Student: The target is a DinB family protein from Chitinophagaceae. Its site mixes greasy helical surface with charged groups and a polar loop. How does a small helical binder cover the nonpolar parts while giving the polar ones partners?

Tutor: We can follow that through an 84-residue minibinder. The structures, and every effect on binding, come from computational prediction rather than measurement.

Student: Here is the target sequence: MKITELIAQHITEVFEGNNWTDVNIKDTIDDIDYREATTVTKASYNTIAALLHHLNFYNDVVSMRLMGINPEIDEVNGFNVPAIKNEHDWQQLKDAAFASAANLADAVRKFPEEKIYDLTVTGHSTYYKTLHGITEHAHYHLGQIMLIKRLVRAAVLHGAMSNSL

The starting binder, our first template, is: MKKFKSRKELFDYYIKEEAGEAFYKIVEKFLDEQGISFDDFIEMSAEEFKEAIKNTPVFKDFNDDLIELAEIMEELYKEFLIEN

The first design changes the binder's F to N at position 23, E to N at 68 and E to L at 79. What happens?

Tutor: It is expected to reduce affinity greatly, and no reliable pose emerges. In the template, F23 covers target Y140, G143 and L147, while E68 hydrogen-bonds to target S44 and Q144, and E79 to target H158. Losing an aromatic ring and polar links together probably costs too much.

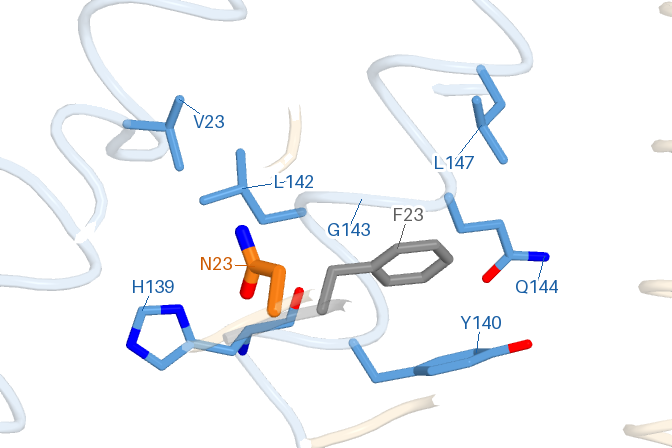
F to N at position 23, overlaid on the template pose near Y140, G143 and L147, with the old side chain gray, the new one orange and target residues blue. These views use one predicted model apiece and draw its polar contacts as dashes; the text counts only contacts that most of the models share.

Student: What about D to F at position 65 with L to Y at 76?

Tutor: That is computed to be strongly unfavorable, with no dependable placement. D65 sits against target Y140 with a backbone hydrogen bond, and L76 meets target L147 and L151. Either ring might crowd its neighbors.

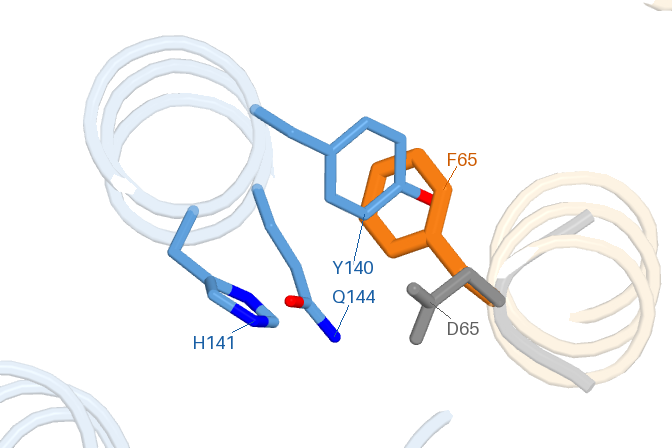
D to F at position 65, overlaid on the template pose near target Y140, H141 and Q144.

Student: And D to E at position 65 with L to T at 69?

Tutor: This is expected to reduce affinity sharply, leaving the pose uncertain. Position 65 keeps its charge, and L69 only grazes target Y140 and L147, so the old contacts offer little explanation.

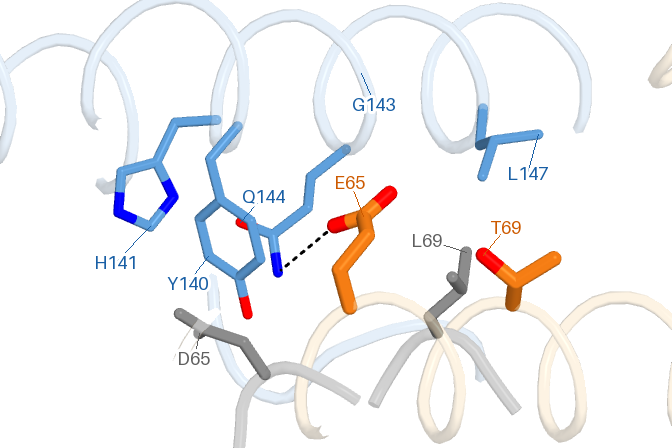
D to E at position 65 and L to T at 69, near target Y140, H141, Q144 and L147.

Student: Suppose we change E to K at position 18 and A to K at 19.

Tutor: The pair is computed to be highly unfavorable, and the binder finds no clear position. E18 forms a salt bridge with target R150, which lysine would likely repel. Small A19 skims target V23, G143 and M146, where a long charged chain may fit poorly.

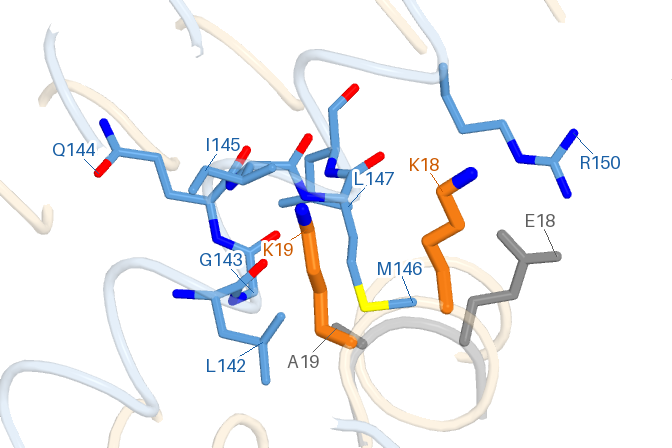
E to K at position 18 and A to K at 19, overlaid on the template pose near target G143, M146 and R150.

Student: How about D to F at position 65 with F to V at 80?

Tutor: Again the design is expected to reduce affinity greatly, without a trustworthy pose. It replaces the acid beside target Y140 and shortens the side chain touching target A154. Both designs containing F65 fare badly, but neither isolates it.

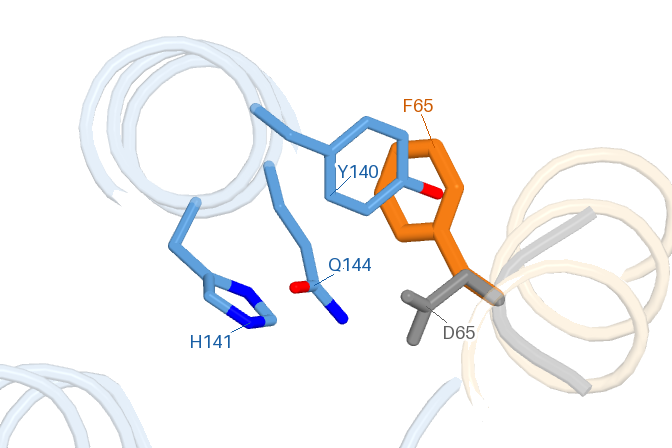
D to F at position 65, overlaid on the template pose beside target Y140 and H141.

Student: Take E to A at position 18, I to R at 72 and E to Y at 79.

Tutor: Together they are computed to be very unfavorable, and the complex is unresolved. Alanine cannot keep the salt bridge to target R150. I72 nestles among target A43, Q144, L147 and I148, so arginine would probably bury a charge. Any separate effect of Y79 is hidden.

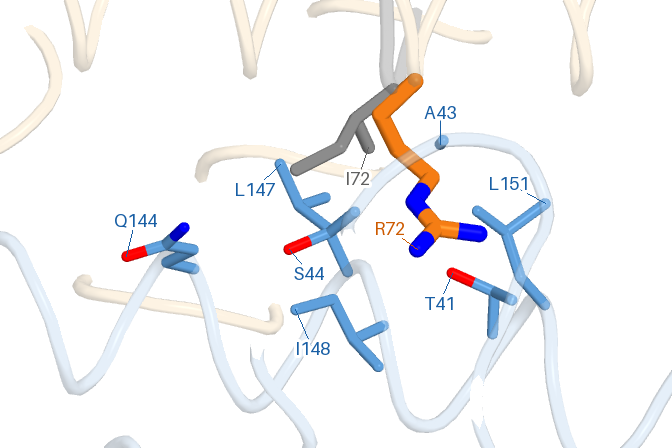
I to R at position 72, overlaid on the template pose near target A43, Q144, L147 and I148.

Student: What of E to F at position 71, I to F at 72 and L to V at 76?

Tutor: They are expected to reduce affinity substantially, with no credible pose. E71 only brushes target A43, but I72 and L76 both meet target L147. Enlarging one and shrinking the other preserves greasiness, yet may spoil the fit.

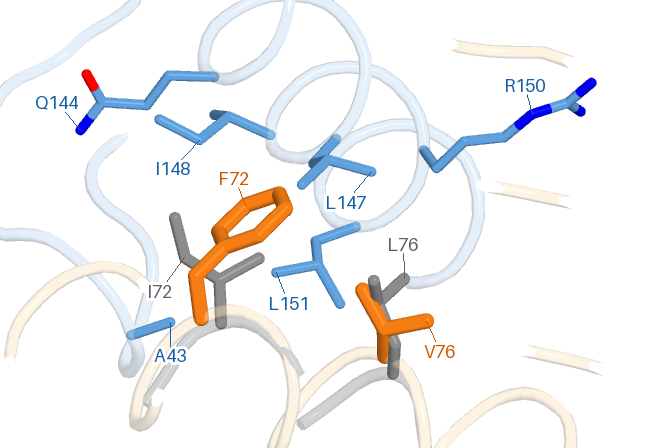
I to F at position 72 and L to V at 76, near target L147, I148 and L151.

Student: And I to S at position 26, D to L at 65 and Y to F at 77?

Tutor: This design is computed to be strongly unfavorable and has no settled pose. Serine offers less surface than I26 presents to target E136, and leucine removes the charge beside target Y140. Y77 has no lasting target contact. The starting binder remains the template.

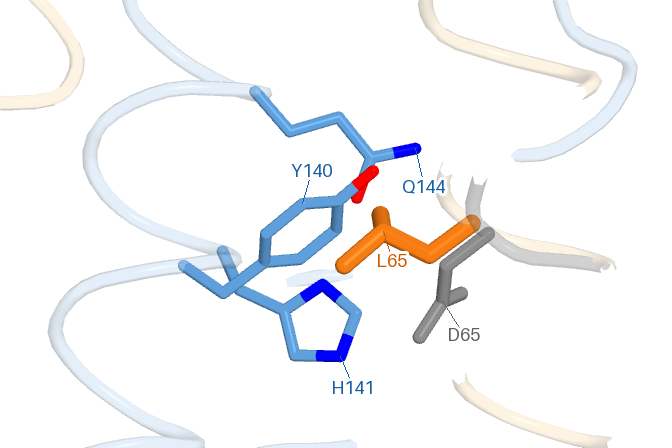
D to L at position 65, overlaid on the template pose near target Y140, H141 and Q144.

Student: Now D to E at position 65, L to T at 69 and E to Y at 79?

Tutor: This is expected to enhance affinity greatly, and it becomes the template. E65 keeps the backbone hydrogen bond to target Y140 and adds a hydrogen bond to target H141. T69 hydrogen-bonds to target Y140 and Q144, where leucine made little contact. Y79 gives up glutamate's hydrogen bond to target H158 but spreads across L151, A154, A155 and H158.

The substitutions at 65 and 69 fared badly without Y79, so tyrosine makes the difference in this background, probably by covering that largely nonpolar patch. Whether the other two help is unresolved.

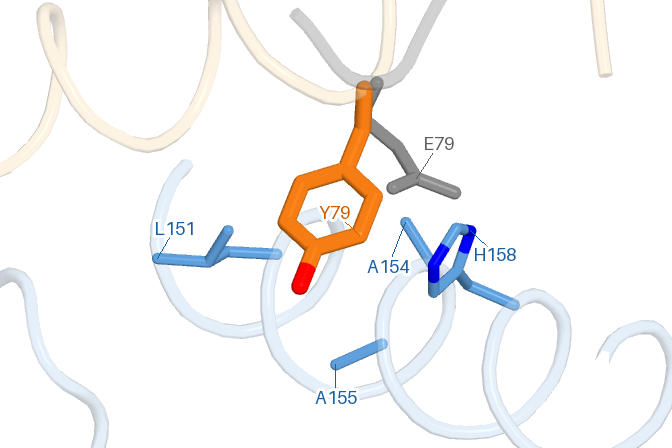
E to Y at position 79, near target L151, A154, A155 and H158.

Student: From there, what about Y to S at position 14, A to L at 22 and E to H at 65?

Tutor: The combination is computed to be very unfavorable. S14 hydrogen-bonds to target R150 but loses tyrosine's contact with target L147 and its bond to the G143 backbone. L22 keeps target T21 and H139 but loses W20, while H65 retains the links to target Y140 and H141. Binder K29 also loses its salt bridge to target E136. The new polar contacts apparently cannot compensate.

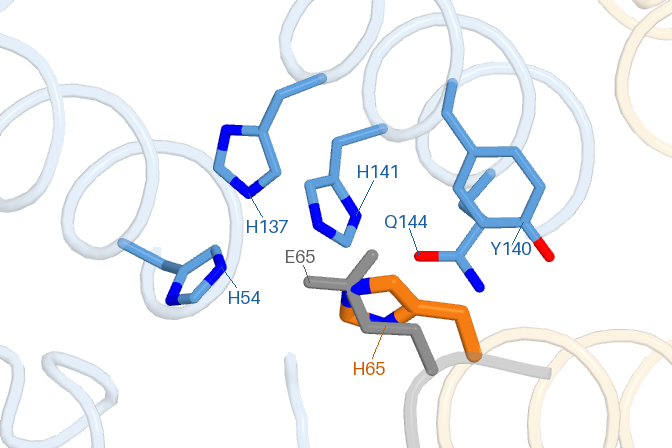
E to H at position 65, near target Y140, H141 and Q144.

Student: And Y to F at position 14 with F to P at 59?

Tutor: That is expected to enhance affinity, and both substitutions enter the template. F14 loses the hydrogen bond to the target G143 backbone but lies against L147 and R150, suggesting the hydroxyl is dispensable. Loop position 59 has no persistent target contact before or after. Proline might stiffen that loop, so neither substitution gets sole credit.

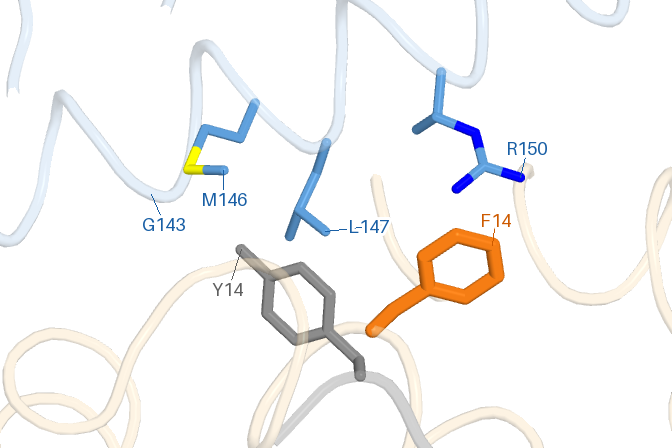
Y to F at position 14, near target G143, L147 and R150.

Student: What follows from F to L at position 23 and V to H at 27?

Tutor: The pair is expected to reduce affinity. L23 keeps target Y140 and G143 but trades L147 for Q144. H27 still touches target Y140 and adds a hydrogen bond to it. The phenyl ring's reach may matter more than that bond.

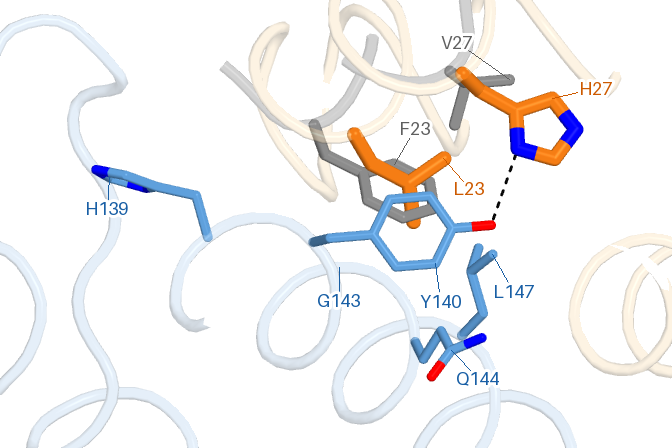
F to L at position 23 and V to H at 27, near target Y140, G143, Q144 and L147.

Student: Consider F to Y at position 14 with F to N at 80.

Tutor: It is computed to be strongly unfavorable. Y14 touches target R150 but no longer L147, and N80 scarcely reaches target A154. An earlier template tolerates Y14, so losing the ring at 80 may contribute, though this is an inference.

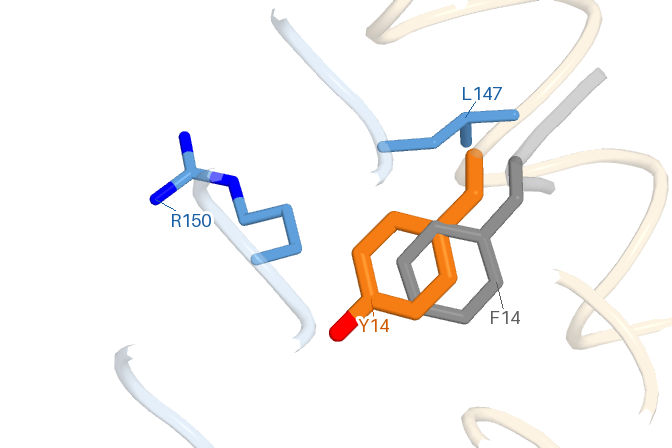
F to Y at position 14, near target L147 and R150.

Student: How about A to Q at position 19, E to D at 68 and F to W at 80?

Tutor: These are expected to reduce affinity sharply, and no firm pose results. E68 now hydrogen-bonds to target S44 and N46, which shorter aspartate may struggle to reach. Glutamine could crowd target G143 and M146, and tryptophan adds bulk beside target A154.

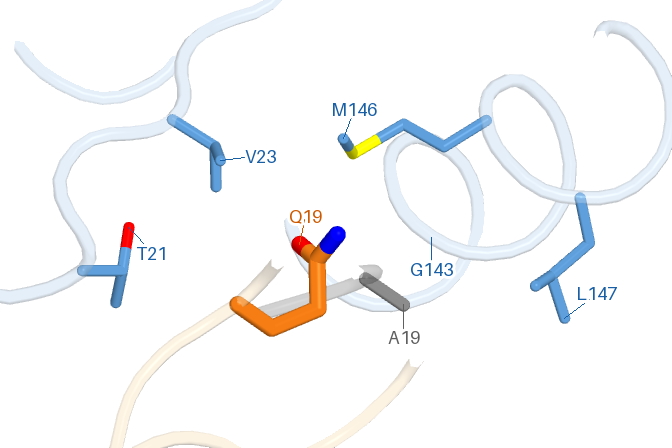
A to Q at position 19, overlaid on the template pose near target V23, G143, M146 and L147.

Student: And F to K at position 14, E to Q at 68 and E to Y at 71?

Tutor: The design is computed to be highly unfavorable, its placement uncertain. Lysine would put positive charge near target R150, where F14 offers a ring. Glutamine neutralizes the acid facing target S44 and N46, and tyrosine enlarges the residue touching target A43. Any could contribute.

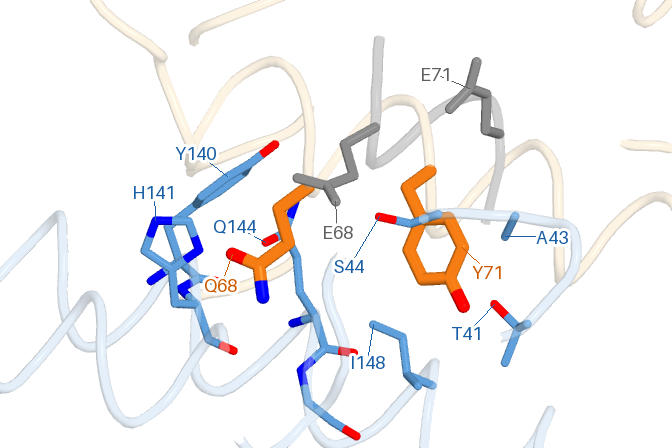
E to Q at position 68 and E to Y at 71, overlaid on the template pose near target A43 and S44.

Student: What about Y to E at position 13, F to S at 14 and F to W at 30?

Tutor: They are expected to reduce affinity greatly, and the binder shifts. Position 13 still only grazes target R150. S14 keeps R150 but loses target L147, and W30 lacks the contact F30 makes with target Y140. E18's salt bridge also disappears, suggesting the disturbance spreads.

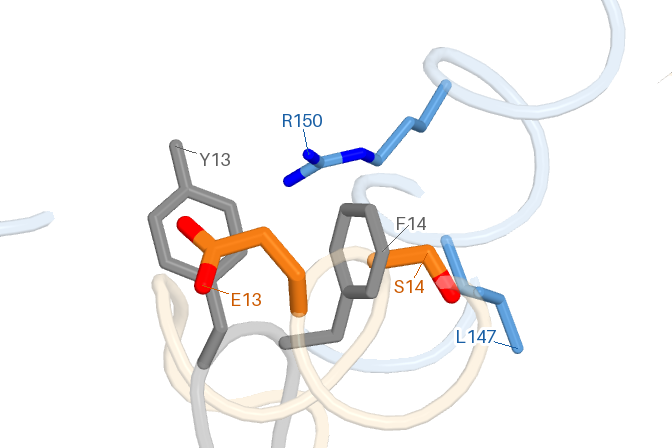
Y to E at position 13 and F to S at 14, near target L147 and R150.

Student: Suppose we use F to Y at position 14, I to S at 72 and F to M at 80.

Tutor: That is computed to be very unfavorable, with no reliable complex. Serine would probably leave a gap beside target L147 and I148. The accompanying substitutions alter contacts with target L147, R150 and A154, so the blame cannot be assigned.

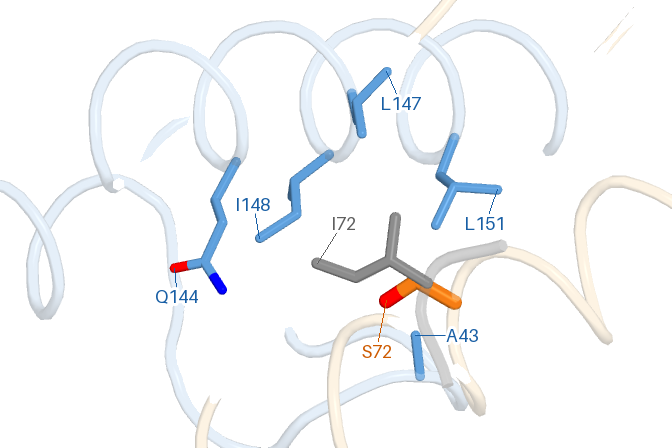
I to S at position 72, overlaid on the template pose near target A43, Q144, L147 and I148.

Student: And E to M at position 68, E to D at 75 and Y to R at 79?

Tutor: This is expected to reduce affinity substantially, and the pose is undetermined. Methionine cannot replicate E68's hydrogen bonds to the target loop. Aspartate shortens the side chain meeting target K42, A43 and L151, and arginine replaces Y79's ring with a charge that probably suits that patch poorly.

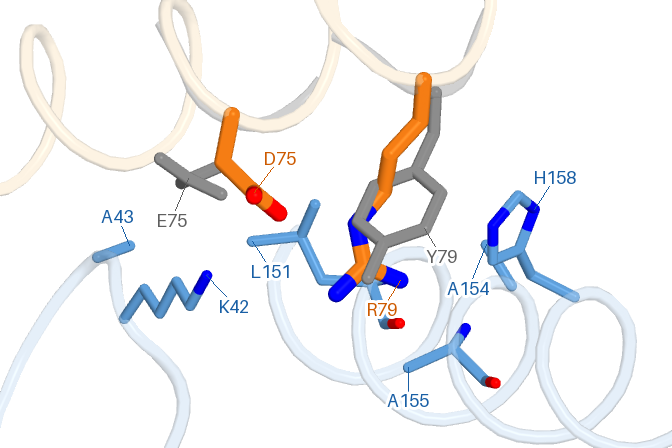
E to D at position 75 and Y to R at 79, overlaid on the template pose near target K42, L151, A154 and H158.

Student: Which design is best overall?

Tutor: The template carrying F14, P59, E65, T69 and Y79. It has a confidently modelled interface and is expected to enhance affinity greatly over the start. Its sequence is: MKKFKSRKELFDYFIKEEAGEAFYKIVEKFLDEQGISFDDFIEMSAEEFKEAIKNTPVPKDFNDELIETAEIMEELYKYFLIEN

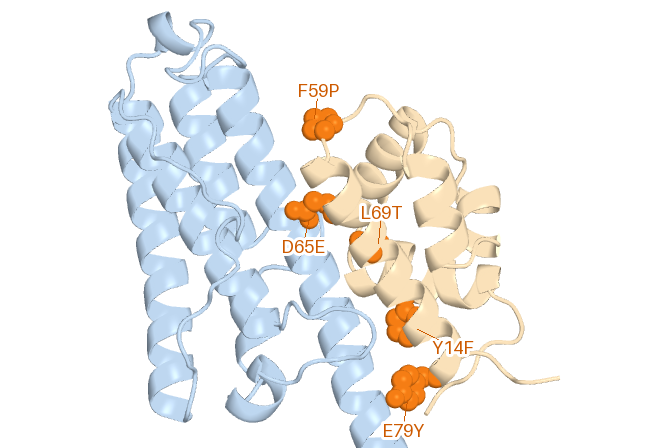
The whole final complex, with the target pale blue, the binder pale orange and side chains that differ from the start as orange spheres.

Student: What does this target want from a binder?

Tutor: The predictions favor a well-fitted nonpolar center, with binder F14, F23, I72 and L76 around target L147. The clearest evidence supports tyrosine at 79, across target L151, A154, A155 and H158, in the presence of E65 and T69. The favored design also keeps F80 beside target A154, and I26, V27 and F30 against target Y140.

Around that center, it pairs binder E18 with target R150, K29 with target E136, E65 with target H141, E68 with target S44 and N46, and T69 with target Y140 and Q144.

The predictions disfavor designs that put positive charge near target R150, change the size or polarity of the central side chains, enlarge A19 or replace E68. Because substitutions come in groups, these preferences are inferences about individual positions, and real binding remains unknown.